The starting design is a nanobody set against the DNA binding domain-containing protein of the excisionase family from Paenibacillaceae.

Target sequence: MINTNQGQIIKRNMLTFTEAWEDVFEKSISKDKLYAEVRSGRIPHTKIGSKIIFRRDTLEAWFQQQENVNHRVE

Starting nanobody: QVQLVESGGGLVQAEGSLRLSCLVSGDTSNYRSMGWYRQAPGKQREFVARIYRDGSTFYADSVRGRFTISKDNSKKTLYLQMGSLQPEDTAVYYCRLGPRSRYWGQGTQVTVSS

Computed backbone of the complex, before any changes:
């Protein structure tokens, strides 16, 4: 392998709202829309106090589940 | 505008190793990461590993410690080094930009014999 970064850094599994929006959703929807989807219960998450927390592994699995229908028409 | 071409699949014995490559062409500036996924016969496609622009990584639990994702930016190539392969790793492997990108490669078959 030719990736020479000093030591491979493993991304954290626990994500803040903004980290998920940037790293997982890649800003493909607005923060307001992501918030609305979380409030409606449509996106798997948890809360610590008032903070919305996601798990990276859970979101990766959730996307694959949603996409496996190949032809999602809404 | 973006193309992804996987290669390096094949038949390998259990406990063996294999390295997959994914050549990326086109404009990837809107994506913060690239990843590998796999789909075994009769199963849903699942996440395998992801590497971010800064070189950090994230792996599915089922492959942690056995697989290593890496990239070579000068060659625009994403790699997946697979070790300690088991028959359960048999699948078509796909590379993908970000976790939500619609850009997929055509896949490369990995078959691990028992």
């Amino acid at each position: 392998m030719i990736n020479t970064n000093q030591g491979q850094i493993i991304k954290r599994n626990m994500l803040t709202f903004t980290e998920a929006w940037e790293d997982v959703f890649e800003k493909s929807i607005s923060k307001d829309k992501l918030y609305a989807e979380v409030r409606s219960g449509r996106i798997p998450h948890t809360k610590i106090g008032s903070k919305i927390i996601f798990r990276r592994d859970t979101l990766e699995a959730w996307f694959q589940q949603q996409e496996n229908v190949n032809h999602r028409v809404e | 505008q973006v193309q992804l071409v996987e290669s390096g699949g094949g038949l390998v014995q259990a406990e063996g190793s294999l390295r997959l490559s994914c050549l990326v062409s086109g404009d990837t500036s809107n994506y913060r990461s690239m990843g590998w996924y796999r789909q075994a016969p009769g199963k849903q496609r699942e996440f395998v590993a992801r590497i971010y622009r800064d070189g950090s990584t994230f792996y599915a639990d089922s492959v942690r410690g056995r697989f290593t994702i890496s990239k070579d930016n000068s060659k625009k190539t994403l790699y997946l080094q697979m070790g300690s392969l088991q028959p359960e790793d048999t699948a078509v492997y796909y590379c993908r930009l970000g976790p939500r990108s619609r850009y997929w490669g055509q896949g490369t078959q990995v078959t691990v014999s028992s």

Residues are numbered sequentially along each chain, not by an antibody scheme. The nanobody's CDR2 runs alongside the target loop from Gln8 to Asn13 and reaches the helix bearing Arg56, Asp57 and Glu60. Its framework meets target Glu60 and Gln64, its CDR1 lies by target Glu22 and Glu26, and its CDR3 touches target Val24, Phe25, Phe63 and Glu67. All structures and binding effects here are computed, not measured. Each trial alters the nanobody and is compared with the baseline, the best design up to that point.

The first trial is G98A, in CDR3, where Gly98 only grazes target Glu26. Computed binding goes down, and the variant cannot be placed reliably on the target. So faint a contact does not explain the loss; the loop may need glycine's flexibility or small size.

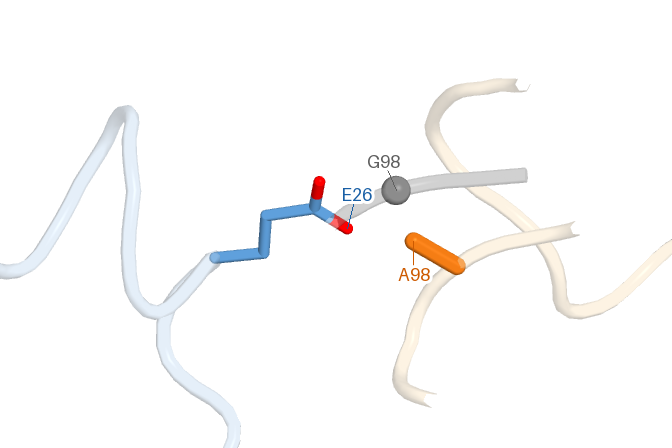
G98A beside target Glu26, with the old side chain in gray, the new one in orange and target residues in blue. In every panel, a dashed line is a polar contact in that particular model; some don't hold up in repeat predictions, and the text doesn't count them.

The next trial combines G98A with P99A. Besides Gly98, this replaces the proline that rests against target Val24, Glu26 and Phe63. The pair ranks worse, and its position on the target is uncertain. Since G98A already does this alone, little can be learned about Ala99.

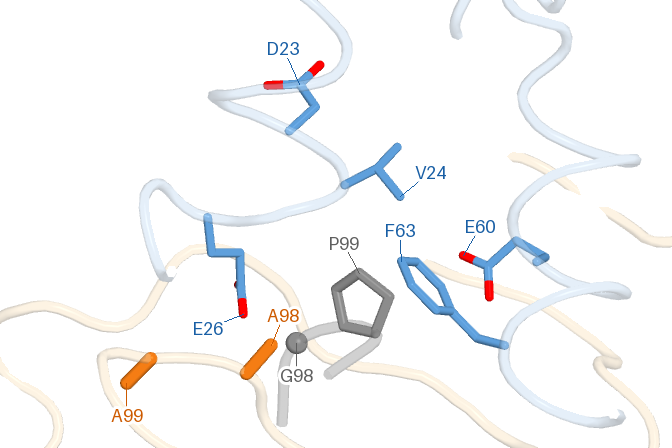
P99A and G98A laid onto the earlier design's pose, near target Val24, Glu26 and Phe63.

In CDR2, T57V replaces a threonine that touches target Gln8 and forms backbone-to-backbone hydrogen bonds with Ile9 and Lys11. Computed binding goes up, and the swap enters the baseline. Val57 keeps those contacts and adds target Ile10. Valine has threonine's shape with a methyl in place of the hydroxyl, which probably suits this nonpolar neighbor. Elsewhere, nanobody Ser33 gains a hydrogen bond to target Glu26, while Tyr37 loses its bond to target Glu60 and Pro99 leaves target Val24.

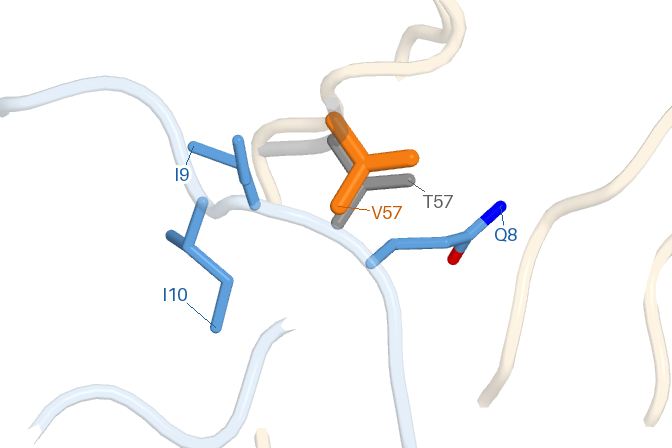
T57V with target Gln8, Ile9 and Ile10.

Next door, S56R changes a serine lying against target Ile9 and Lys11. The variant ranks far worse, with no dependable binding arrangement. A long, positive side chain may be repelled by target Lys11 and the nearby target Arg56.

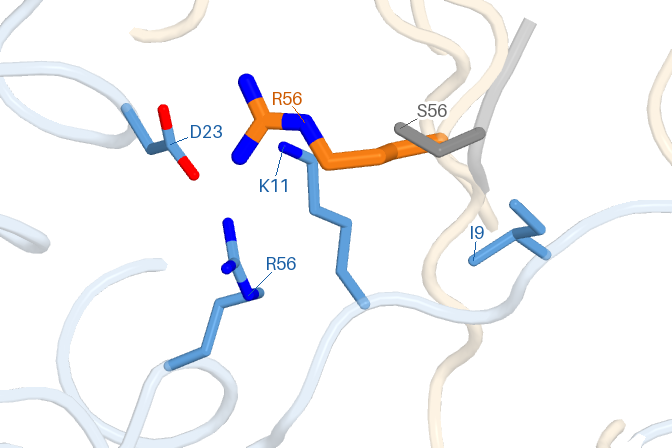
S56R laid onto the earlier design's pose, near target Ile9, Lys11 and Arg56.

P99I alters the CDR3 proline, which now touches target Glu26 and Phe63. This design ranks better and becomes the baseline. Ile99 keeps both contacts, reaches target Val24 and makes a backbone hydrogen bond to Glu26, although nanobody Ser33 loses its own bond to that residue. Isoleucine likely helps by offering more nonpolar surface and the backbone NH that proline lacks.

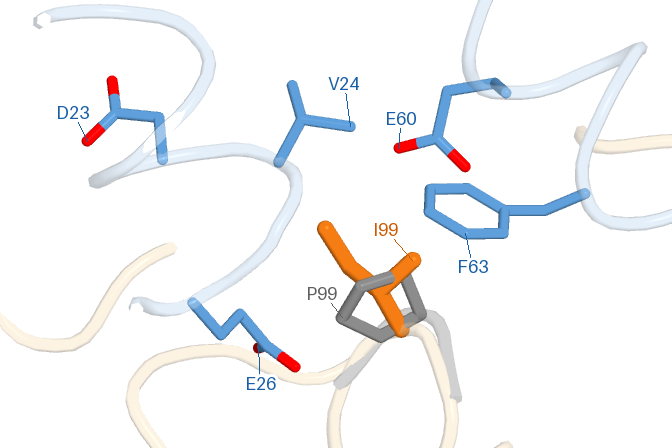
P99I with target Val24, Glu26 and Phe63.

V57N and I99L are then tried together, replacing the valine beside target Gln8 and Ile10 and the isoleucine beside target Val24, Glu26 and Phe63. Computed binding drops sharply, and no trustworthy complex emerges. Asparagine puts a polar group by Ile10, and leucine branches differently from isoleucine; either or both could be responsible.

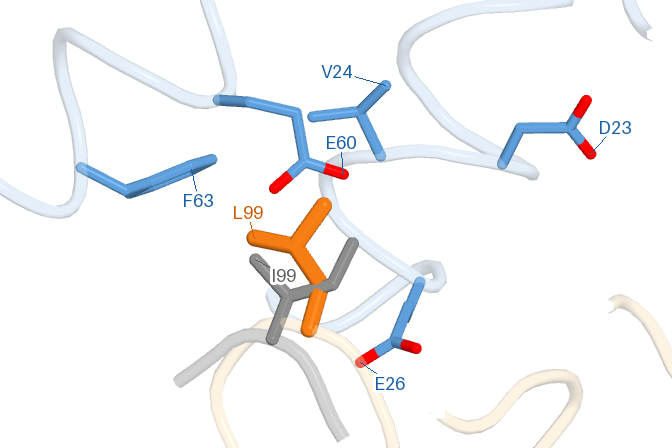
I99L with target Val24, Glu26 and Phe63.

F58M replaces the CDR2 ring that spans target Lys11, Asn13, Arg56 and Asp57. The result ranks far worse. Met58 holds only target Arg56 and Asp57, and gains elsewhere, including a salt bridge from nanobody Asp54 to target Lys11, do not compensate. A flexible chain probably cannot cover both loop and helix as the flat ring does.

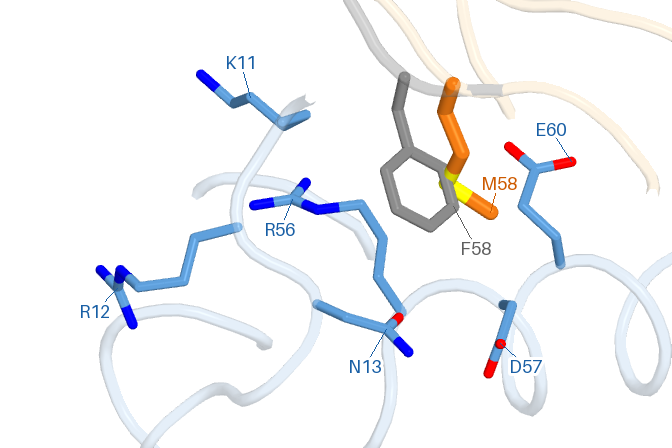
F58M with target Lys11, Asn13, Arg56 and Asp57.

Y59H changes the following CDR2 residue, which in this baseline just brushes target Gln8. The ranking stays about level, and Tyr59 is kept. His59 has no lasting contact with the target, suggesting that the tyrosine was contributing little.

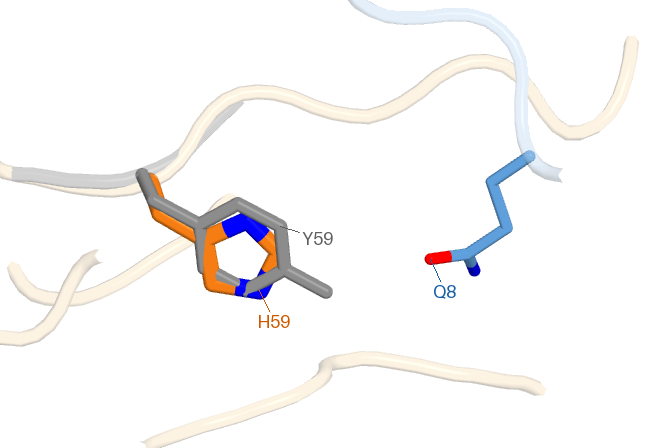
Y59H beside target Gln8.

R50S replaces the CDR2 arginine that forms a salt bridge with target Glu60. Computed binding goes down steeply. Ser50 makes no stable contact, though nanobody Tyr37 now hydrogen-bonds to that glutamate. The charge pair appears to be an anchor for which a neutral hydrogen bond is a poor substitute.

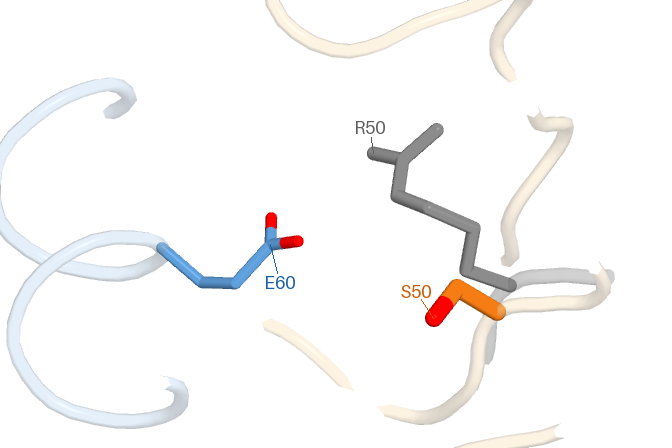
R50S beside target Glu60.

Tyr52, also in CDR2, lies against target Lys11 and Asp23 and hydrogen-bonds to target Arg56. With Y52V, the design ranks far worse and its placement becomes doubtful. Valine is presumably too short to span these residues, and it has no hydroxyl to offer the arginine.

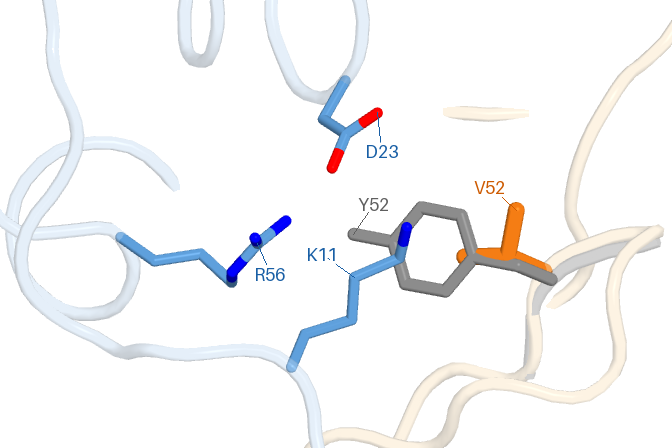
Y52V laid onto the earlier design's pose, near target Lys11, Asp23 and Arg56.

S56H returns to the serine beside target Ile9 and Lys11. Computed binding is essentially unchanged, so Ser56 stays. His56 keeps the same neighbors, and nanobody Asp54 forms a salt bridge with target Lys11. Because a mostly neutral ring fits, arginine's earlier trouble more likely came from charge or length than from bulk alone.

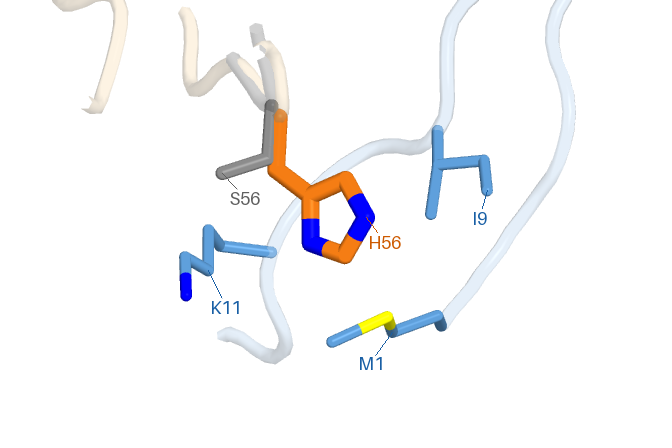
S56H with target Ile9 and Lys11.

Another trial pairs R32G with F58L. In CDR1, Arg32 now makes a salt bridge with target Asp23 but sits near the like-charged target Lys27; Phe58 spans target Lys11, Asn13, Arg56 and Asp57. Together the swaps rank far worse. Gly32 loses steady contact, and Leu58 touches only target Arg56. Both losses could matter, and this trial cannot separate them.

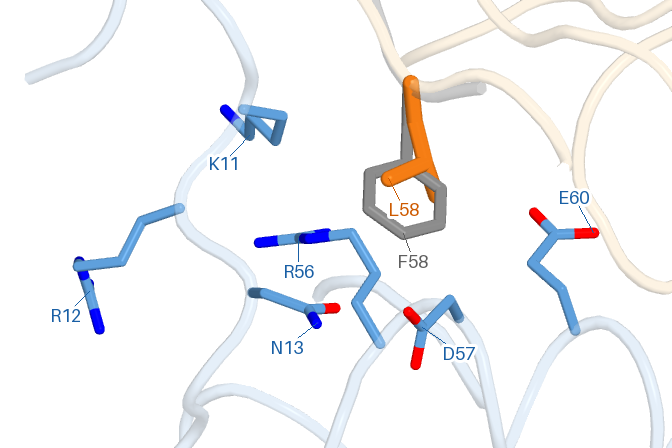
F58L with target Lys11, Asn13, Arg56 and Asp57.

G55A and R100T also come as a pair. Gly55, in CDR2, has no steady partner, while Arg100, in CDR3, hydrogen-bonds to target Ser28 and touches target Phe63. Computed binding goes up by a large margin, and both swaps join the baseline. Ala55 still makes no lasting contact. Thr100 nestles against target Phe25 and Phe63 and hydrogen-bonds to Glu26 through both backbone and side chain, while nanobody Tyr31 also meets that glutamate. Threonine's methyl and hydroxyl plausibly suit this mixed surface, but Ala55 might help by shaping its loop, so the credit belongs to the pair.

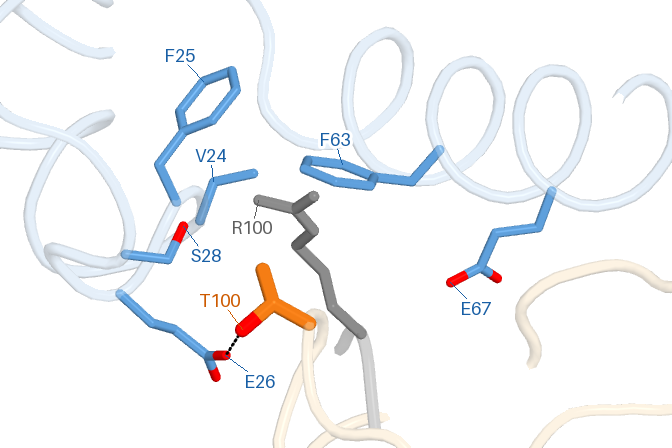
R100T with target Phe25, Glu26, Ser28 and Phe63.

Y52P revisits the tyrosine that contacts target Lys11, Asp23 and Arg56. Computed binding falls a long way, and the complex cannot be modelled with confidence. Like valine, proline lacks the aromatic ring and hydroxyl, the likely common cause; it may also distort the backbone.

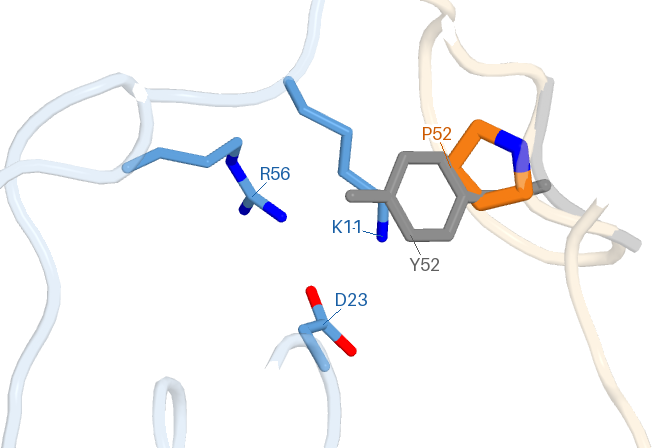
Y52P laid onto the earlier design's pose, near target Lys11, Asp23 and Arg56.

F58V puts a small, branched residue in place of the ring over target Lys11, Asn13, Arg56 and Asp57. It ranks worse. Val58 retains target Lys11 and Arg56 but misses the other two, which suggests that being nonpolar is not enough without breadth.

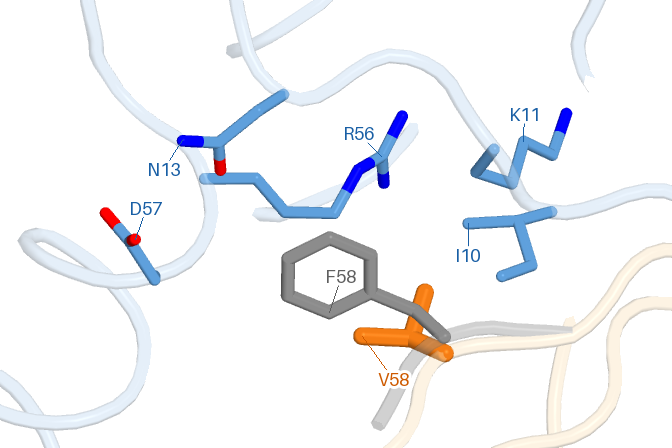
F58V with target Lys11, Asn13, Arg56 and Asp57.

F58L now replaces the same ring with no accompanying swap. Computed binding goes down. Leu58 reaches only target Arg56, and nanobody Tyr52 slips off target Asp23. Lost coverage is again the probable reason. The milder drop than with R32G hints that Arg32 helps, though the baselines differ.

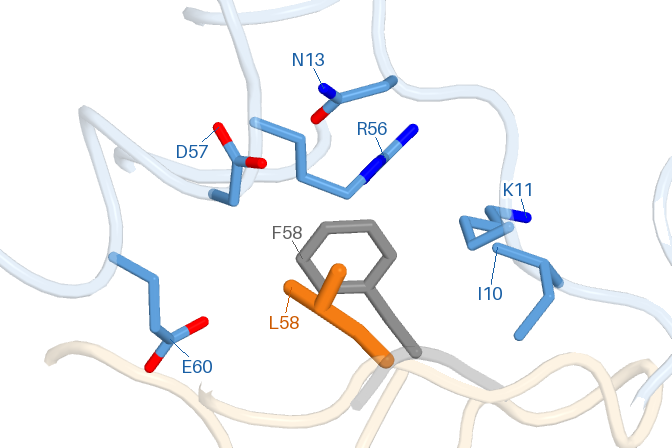
F58L with target Lys11, Asn13, Arg56 and Asp57.

R50Y with F58S changes both the arginine paired with target Glu60 and the ring beside target Arg56 and Asp57. The combination ranks far worse and finds no convincing position on the target. Losing the charge and the ring fits the earlier results at both sites, but their shares are unknown.

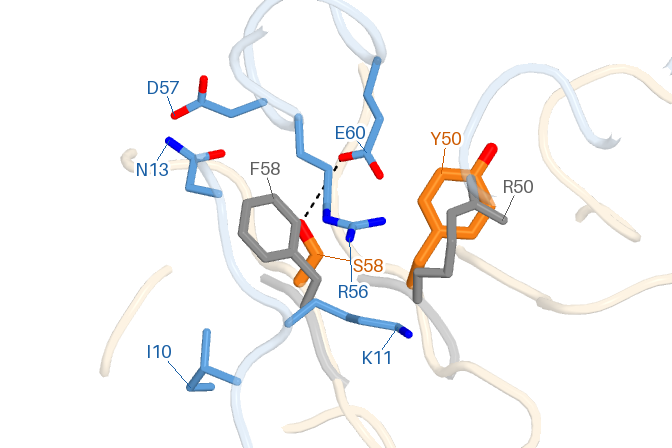
F58S and R50Y laid out with target Lys11, Asn13, Arg56, Asp57 and Glu60.

V57P replaces the valine that touches target Gln8 and Ile10 and pairs its backbone with Ile9 and Lys11. Down goes computed binding. Pro57 keeps the side-chain contacts and the bond to Lys11 but loses the bond to Ile9, as expected without a backbone NH. Nanobody Ser56 picks up a bond to that target backbone, yet Tyr59 and Ile69 lose theirs to target Gln8. Disturbed backbone pairing is the likely cost.

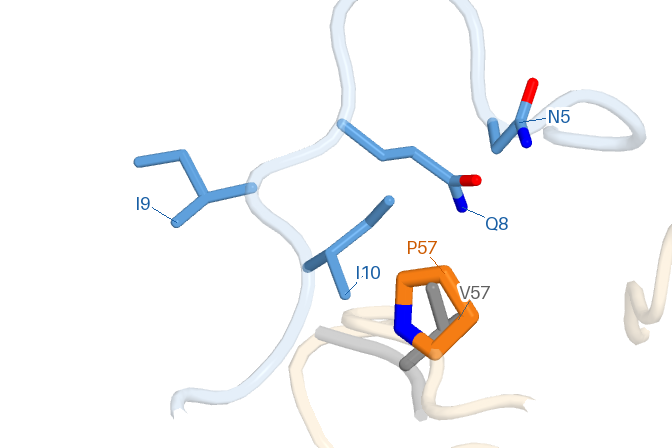
V57P with target Gln8, Ile9 and Ile10.

R96Y replaces the CDR3 arginine that forms a salt bridge with target Glu67. The variant ranks far worse. Tyr96 finds no steady partner, and nanobody Tyr31, Gln44 and Arg45 lose contacts with target Glu26, Asn68 and Gln64, respectively. The charge pair probably helps hold this side of the interface in place.

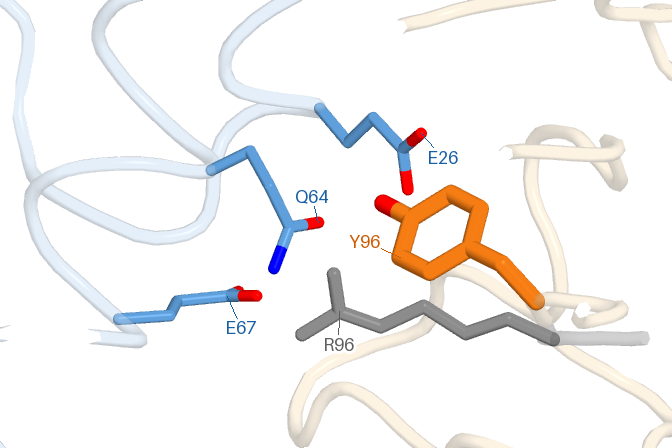
R96Y with target Glu26, Gln64 and Glu67.

The best design overall carries G55A, T57V, P99I and R100T. It ranks far better than the start, and its interface is predicted with confidence.

Final nanobody: QVQLVESGGGLVQAEGSLRLSCLVSGDTSNYRSMGWYRQAPGKQREFVARIYRDASVFYADSVRGRFTISKDNSKKTLYLQMGSLQPEDTAVYYCRLGITSRYWGQGTQVTVSS

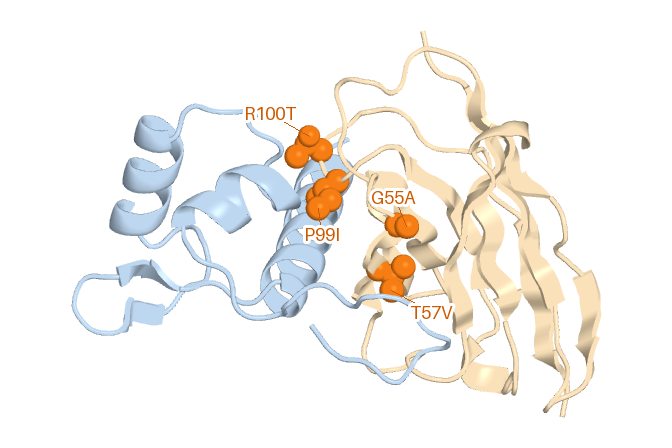
The final complex, with the target in pale blue, the nanobody in pale orange and side chains that differ from the start as orange spheres.

Against this target, the predictions favor arginines at nanobody positions 50 and 96, facing target Glu60 and Glu67, and perhaps at 32, facing Asp23. They favor aromatic rings around target Lys11 and Arg56: a tyrosine at nanobody position 52 and a phenylalanine at 58. Position 57 does best with valine, nonpolar beside target Ile10 and able to pair its backbone with the target loop. The patch of target Val24, Phe25, Glu26 and Phe63 appears to want nonpolar contact combined with hydrogen bonds, supplied by nanobody Ile99 and Thr100, the latter tested only with Ala55. Positions 56 and 59 tolerate histidine without predicted gain. The predictions argue against removing the anchoring arginines or the rings at 52 and 58, and against arginine at 56, proline at 57 or alanine in place of Gly98.